Researcher: The target is a WGR domain-containing protein from Planctomycetia, possibly just one domain of it. Its sequence is: MDDRLVVVFEAHHPDRDHHRWYEMAVGRDLFDHWMMTIRYGRIGQPGQQRRYTAVDPDALRAIIRAHLLRRLSAPRRIGCAYRLASCMCATELDLSWLPEDVIERFERSPLSGPER

The binder is a nanobody, starting from: QVQLVESGGGLVQAGGSLRLSCVVSGSYDRVRFSGWYRQAPGKQRELVAAINSYGDINYVDSVKGRFTISKDNAKKTVYLQMNSLKPEDTADYFCNLLLRAGGLRMVWGQGTQVTVSS

Here is the predicted structure of the unmutated complex.
Amino acid sequence: MDDRLVVVFEAHHPDRDHHRWYEMAVGRDLFDHWMMTIRYGRIGQPGQQRRYTAVDPDALRAIIRAHLLRRLSAPRRIGCAYRLASCMCATELDLSWLPEDVIERFERSPLSGPER
Amino acid sequence: QVQLVESGGGLVQAGGSLRLSCVVSGSYDRVRFSGWYRQAPGKQRELVAAINSYGDINYVDSVKGRFTISKDNAKKTVYLQMNSLKPEDTADYFCNLLLRAGGLRMVWGQGTQVTVSS
């Protein structure tokens, strides 16, 4: 089963030396339903895995959006932010699984300056 | 409108080194992620190394300590320094950018072959 989209985020807590990772993969399951697989945990550990499926892609997009919004609340909840670590997709159209308005919030530049 | 041109691949003996370059051209807003991927025959394309807009770097475990990703924003170039090359590193290597140009876009190069002989 080939993933159509894989995105990885990492969060580093500067004062507690805690490093977390979060992977979201979108693809087809064995029954040709859309599936999101999330894997997450502390860096260096195998982590946890959860699967969500839908026949209707819009239903899966809603689930994807909810999970990404939950990652965006990390600074208020755990004191550090998730940042995009990697992203791969099979085709450019597969990027449409990512809600652009939410993804933009992950990539807002701090005072350290954007790529100039 | 955005184009990536890779260079620096070739044939090298095991234990040798290569430096891949990926030059970015065209009009875009900003780069969110730059990466190098590879694909060996009969295998899926895999991430090798990535660097995000904050400078955070990620490597696949099999290349840690041997490969170094870097970028030069002034030259719009992404590099992959590959040292201590092994035959299992043989693959097509692809440069990849996730960027904003009106919307979120993912752009790939055409690839450069790296062949490591034993």

Where does it sit?

Modeller: Along a target strand, R83 to C89, and against a helical patch bearing L95, E100, E104 and E107. Numbering is sequential along each chain, with no antibody scheme. All structures and outcomes here are computed, not measured. Each trial edits the binder and is compared with the incumbent, the best design so far.

Researcher: Take Y54->F, in CDR2. The tyrosine rests against the target's R83 and hydrogen-bonds to its R108 backbone. Is the variant predicted to outperform the starting design?

Modeller: Yes, and it becomes the incumbent. Phenylalanine loses the hydrogen bond but keeps R83 and adds contact with the target's E107. The ring seems more useful here than the hydroxyl.

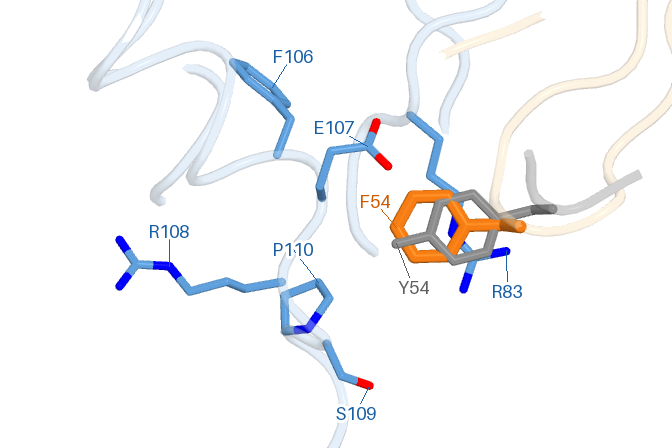
Y54->F near target R83, E107 and R108, with the old side chain gray, the new one orange and target residues blue. Here and below, any dashes link polar atoms that lie close in one sampled model; the text goes by what most predictions agree on, which may be fewer bonds.

Researcher: R105, in CDR3, lies against the target's E92 and forms a salt bridge with it. Would R105->Y help or hurt the predicted interaction?

Modeller: Hurt, so arginine stays. Tyrosine only grazes the target's E92 and L95. A bulky, rigid ring may fit poorly beside that acidic loop residue.

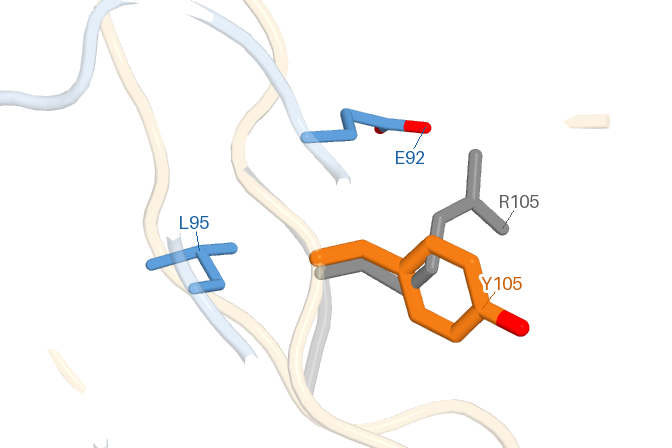
R105->Y beside target E92 and L95.

Researcher: A50, in CDR2, just brushes the target's A85. How does A50->L look for predicted binding?

Modeller: Very poor; it deteriorates sharply and the edit is dropped. No reliable bound arrangement emerges. Alanine sits close to the target strand, probably without room for a branched side chain.

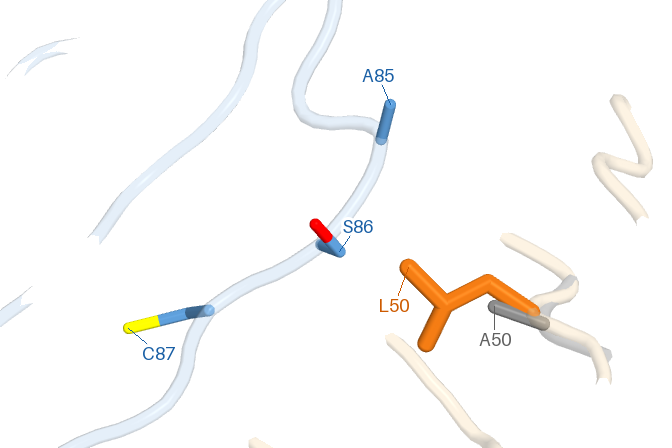
A50->L overlaid on the earlier design's pose, near target A85, S86 and C87.

Researcher: G103, in CDR3, makes only glancing contact with the target's E100. Is G103->R expected to out-bind the incumbent?

Modeller: Yes, and it is kept. Arginine also only skims E100, so the contacts don't explain the gain. Positive charge may suit the acidic surroundings.

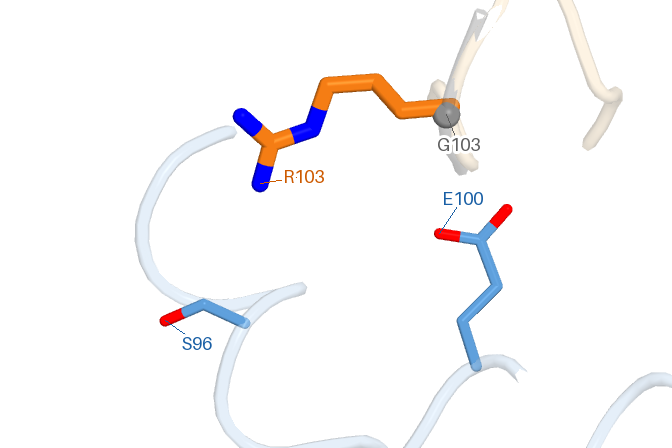
G103->R near target S96 and E100.

Researcher: R32, in CDR1, pairs with the charge of the target's E104 and leans on E107. Does R32->S outperform the incumbent in the predictions?

Modeller: No, they perform alike, and the incumbent stands. Serine touches and hydrogen-bonds to the target's E107. The binder's R30 gains a salt bridge there, while its S53 loses a hydrogen bond. These exchanges may roughly cancel.

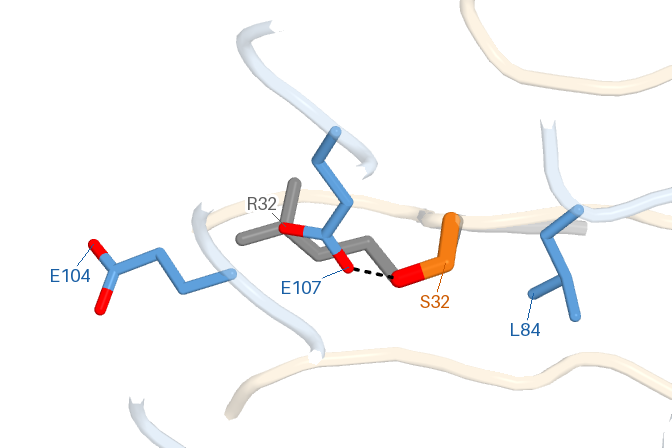
R32->S near target L84, E104 and E107.

Researcher: Consider N52->T + L98->Y + G102->V + L104->I. The binder's N52 hydrogen-bonds to the target's L84 backbone, and its L98 meets the target's C87 and L95. Its G102 has no consistent partner, while L104 touches the target's E100 and bonds to it through the backbone. Would the set help or hurt modelled binding?

Modeller: Hurt badly, and none is kept. The complex has no dependable placement. Crowding by tyrosine, a lost asparagine bond or a stiffened loop could contribute, but this trial cannot separate them.

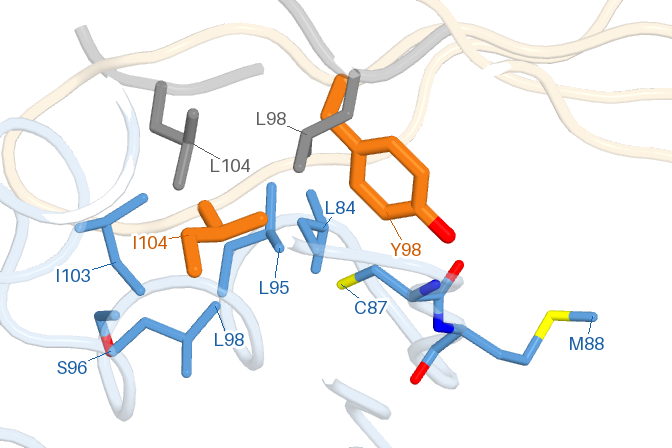
L98->Y + L104->I overlaid on the earlier design's pose, near target C87, L95 and I103.

Researcher: R32 still bridges to the target's E104 and touches E107. How does R32->Y look for predicted binding?

Modeller: Promising: it improves, giving a new incumbent. Tyrosine lies against the target's I103 and E107 and hydrogen-bonds to E104. Since serine merely matched arginine, the gain plausibly comes from covering nonpolar surface while keeping a polar contact.

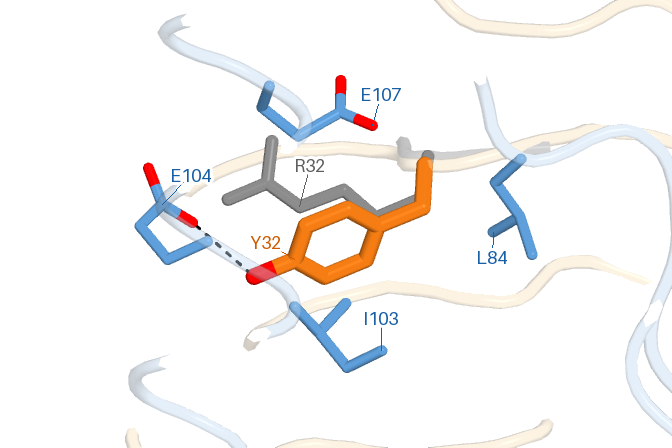
R32->Y among target I103, E104 and E107.

Researcher: L104, in CDR3, nestles against the target's L95, L98 and E100, with a backbone hydrogen bond to E100. Can L104->Q out-bind the incumbent in the model?

Modeller: No, it ties, so leucine stays. Glutamine keeps the L95 and E100 interactions and swaps packing against the target's L98 for a hydrogen bond to its backbone. That looks like an even trade.

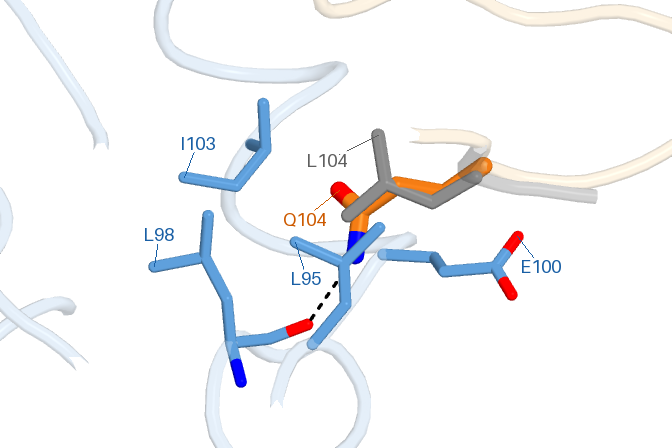
L104->Q near target L95, L98 and E100.

Researcher: F33, in CDR1, now covers the target's S86 and C87. Is F33->V predicted to outperform the incumbent?

Modeller: Yes, and it carries forward. Valine meets the target's L84 and A85 instead. A compact side chain may seat better against the strand, even though the binder's R30, S53 and F54 lose some contacts.

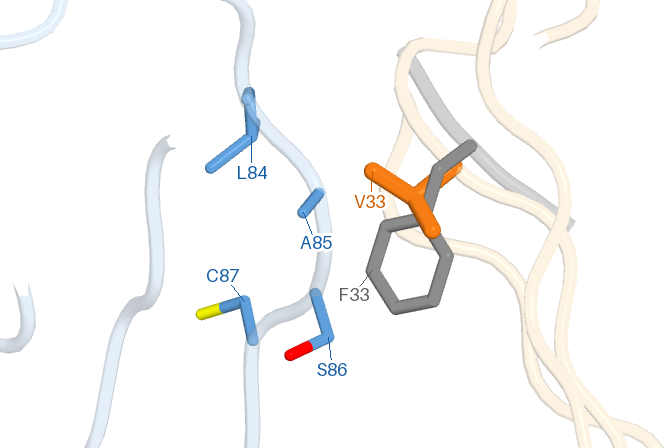
F33->V along target L84, A85, S86 and C87.

Researcher: F54 touches the target's R83, E107 and S112. Would F54->L help or hurt the modelled interaction?

Modeller: Hurt, so phenylalanine stays. Leucine reaches only R83, and the binder's D56 loses its salt bridge to that residue. New strand contacts elsewhere apparently don't compensate. A flat ring probably spans strand and helix better.

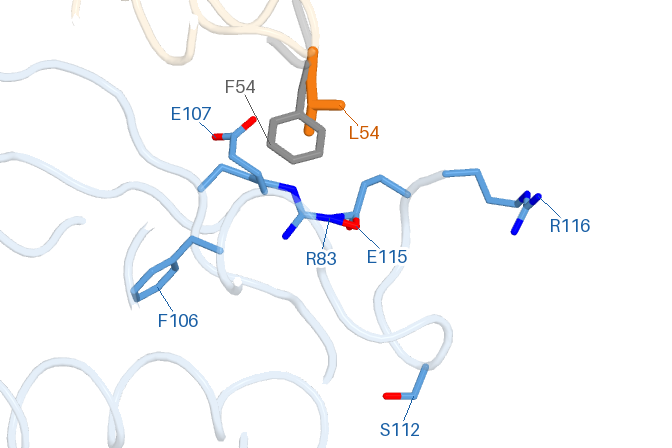
F54->L near target R83, E107 and S112.

Researcher: R105 still has its salt bridge to the target's E92. How does R105->S look for predicted binding?

Modeller: Unremarkable, with binding about unchanged; arginine remains. Serine scarcely reaches the target's E92 and L95. The bridge thus seems dispensable, suggesting that tyrosine's earlier cost came from its bulk or shape.

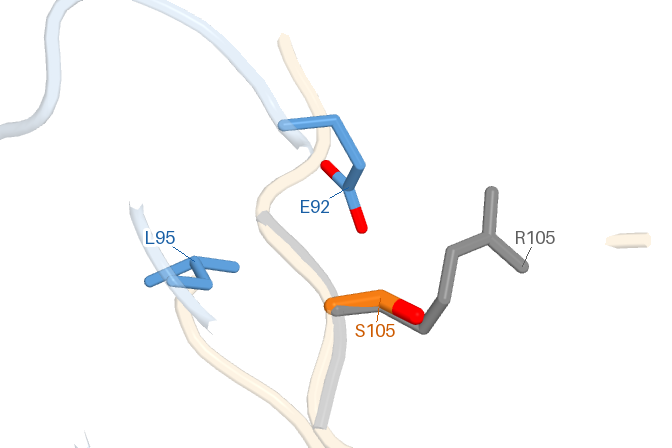
R105->S beside target E92 and L95.

Researcher: R100, in CDR3, now only grazes the target's E104. Is R100->K expected to out-bind the incumbent?

Modeller: No, it ties and is set aside. Lysine makes faint contact with the target's E100 and E104. It preserves the charge without gaining a firm partner, which may explain the tie.

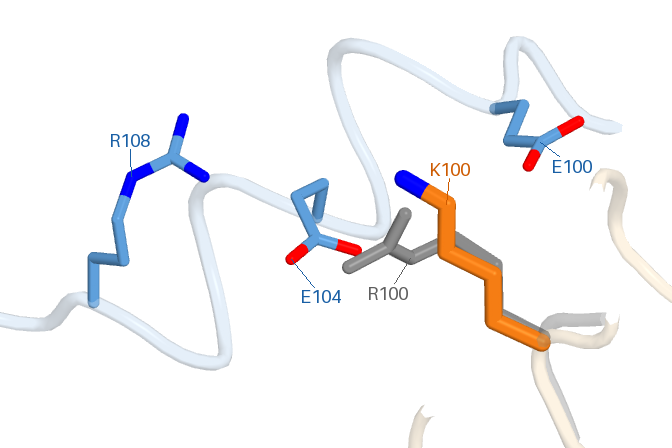
R100->K near target E100 and E104.

Researcher: M106, in CDR3, sits among the target's C87, M88, C89 and L95. Does M106->L outperform the incumbent in the predictions?

Modeller: No, they perform alike, and methionine stays. Leucine touches the same residues. This nonpolar patch appears to accept either similarly sized hydrophobic side chain.

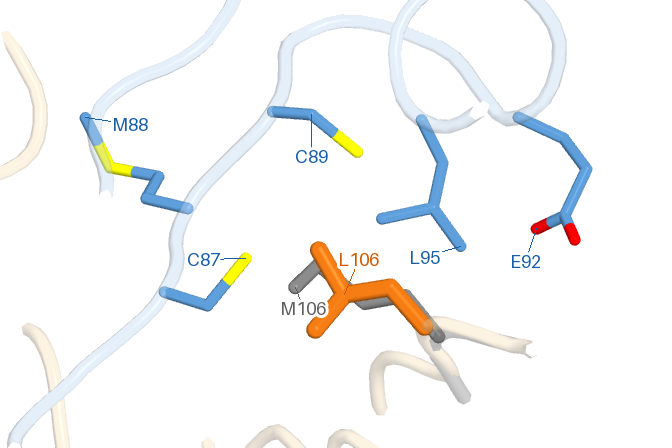
M106->L among target C87, M88, C89 and L95.

Researcher: R30, in CDR1, lies against the target's E104 in a salt bridge, but is also near its positive R108. Would R30->K help or hurt predicted binding?

Modeller: Neither, really, so the incumbent holds. Lysine moves the contact and bridge to the target's E107, and the binder's Y32 loses touch with the target's I103. One acidic partner seems about as good as the other.

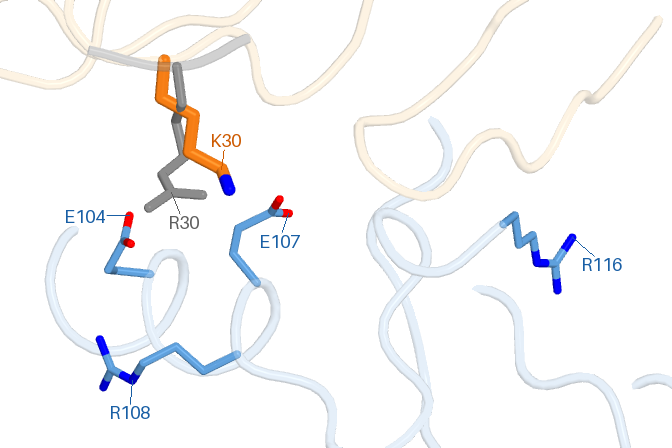
R30->K near target E104, E107 and R108.

Researcher: Take R30->K + L99->F + R100->K + M106->L. R30 bridges to the target's E104 near R108, L99 has no regular target contact, R100 brushes E104, and M106 meets C87 to C89 and L95. How does the combination look for predicted binding?

Modeller: Promising: it improves, and all four edits are kept. The binder's K30 touches the target's E107, K100 forms a salt bridge with E104, and L106 keeps methionine's partners. F99 still has no lasting contact. The binder's R103 also gains a bridge to the target's E92, while its Y32 loses the hydrogen bond to E104. Three of these edits tied individually and L99->F is untested alone, so the gain could come from F99 shaping the loop or from the edits acting together.

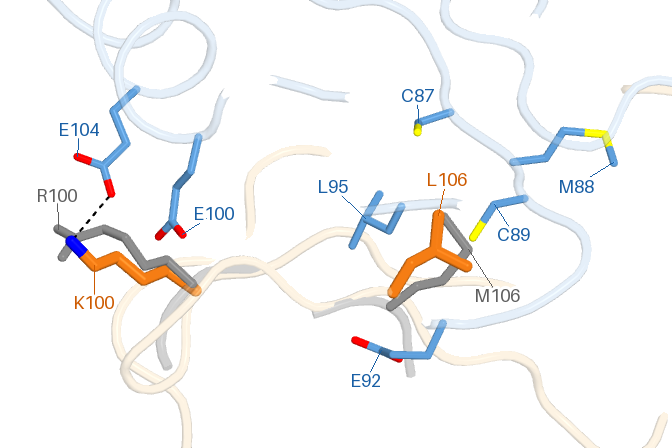
R100->K + M106->L near target C87, M88, C89, L95, E100 and E104.

Researcher: L104 touches the target's L95 and E100, retaining its backbone bond to E100. Can L104->I out-bind the incumbent in the model?

Modeller: No, it ties, and leucine stays. Isoleucine keeps the bond and exchanges the target's L95 for I103. Leucine, glutamine and isoleucine all preserve that backbone bond, which may explain the tolerance. This edit alone seems unlikely to account for the earlier combination's collapse, though the background differs.

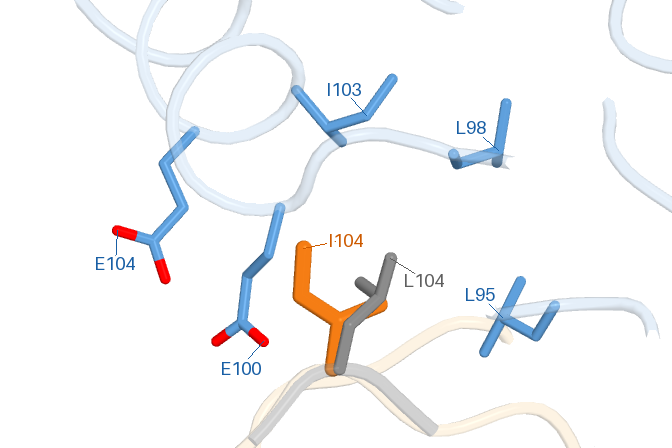
L104->I near target L95, E100 and I103.

Researcher: D56, in CDR2, forms a salt bridge with the target's R83. Is D56->E predicted to outperform the incumbent?

Modeller: No, they perform alike, so aspartate remains. Glutamate keeps the bridge and adds packing against R83. The flexible arginine can probably accommodate either length of acid.

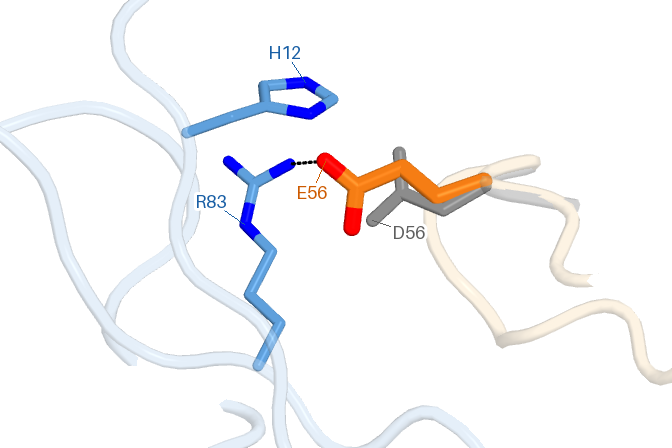
D56->E near target H12 and R83.

Researcher: Which design comes out best overall?

Modeller: The one carrying R30->K + R32->Y + F33->V + Y54->F + L99->F + R100->K + G103->R + M106->L. It is predicted to bind far better than the start, with a confidently modelled interface. Its sequence is: QVQLVESGGGLVQAGGSLRLSCVVSGSYDKVYVSGWYRQAPGKQRELVAAINSFGDINYVDSVKGRFTISKDNAKKTVYLQMNSLKPEDTADYFCNLLFKAGRLRLVWGQGTQVTVSS

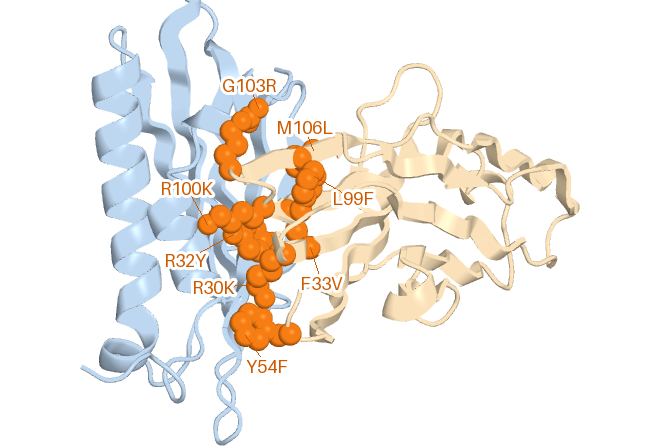
The final complex, with the target pale blue, the binder pale orange and side chains that differ from the start as orange spheres.

Researcher: What does this target want from a binder?

Modeller: The predictions favor a close fit along its strand. The binder's Y37, N52, N96 and W108 hydrogen-bond to that backbone, while its L98 and leucine or methionine at 106 cover the nonpolar patch around the target's C87 and L95. Several of these contacts are never tested individually. Beside the strand, small side chains fare better: valine at binder position 33 and alanine at 50.

Rings are favored at binder positions 32 and 54, with tyrosine against the target's I103 and E107, and phenylalanine spanning its R83 and E107. Either acid at binder position 56 pairs with the target's R83. Basic residues at binder positions 30, 100 and 103 suit the acidic surroundings, although individual salt bridges shift and the one from 105 appears optional. Binder position 104 tolerates several side chains while its backbone holds the target's E100.

The predictions argue against leucine at binder position 50, tyrosine at 105, giving up the ring at 54, and the combination N52->T + L98->Y + G102->V + L104->I.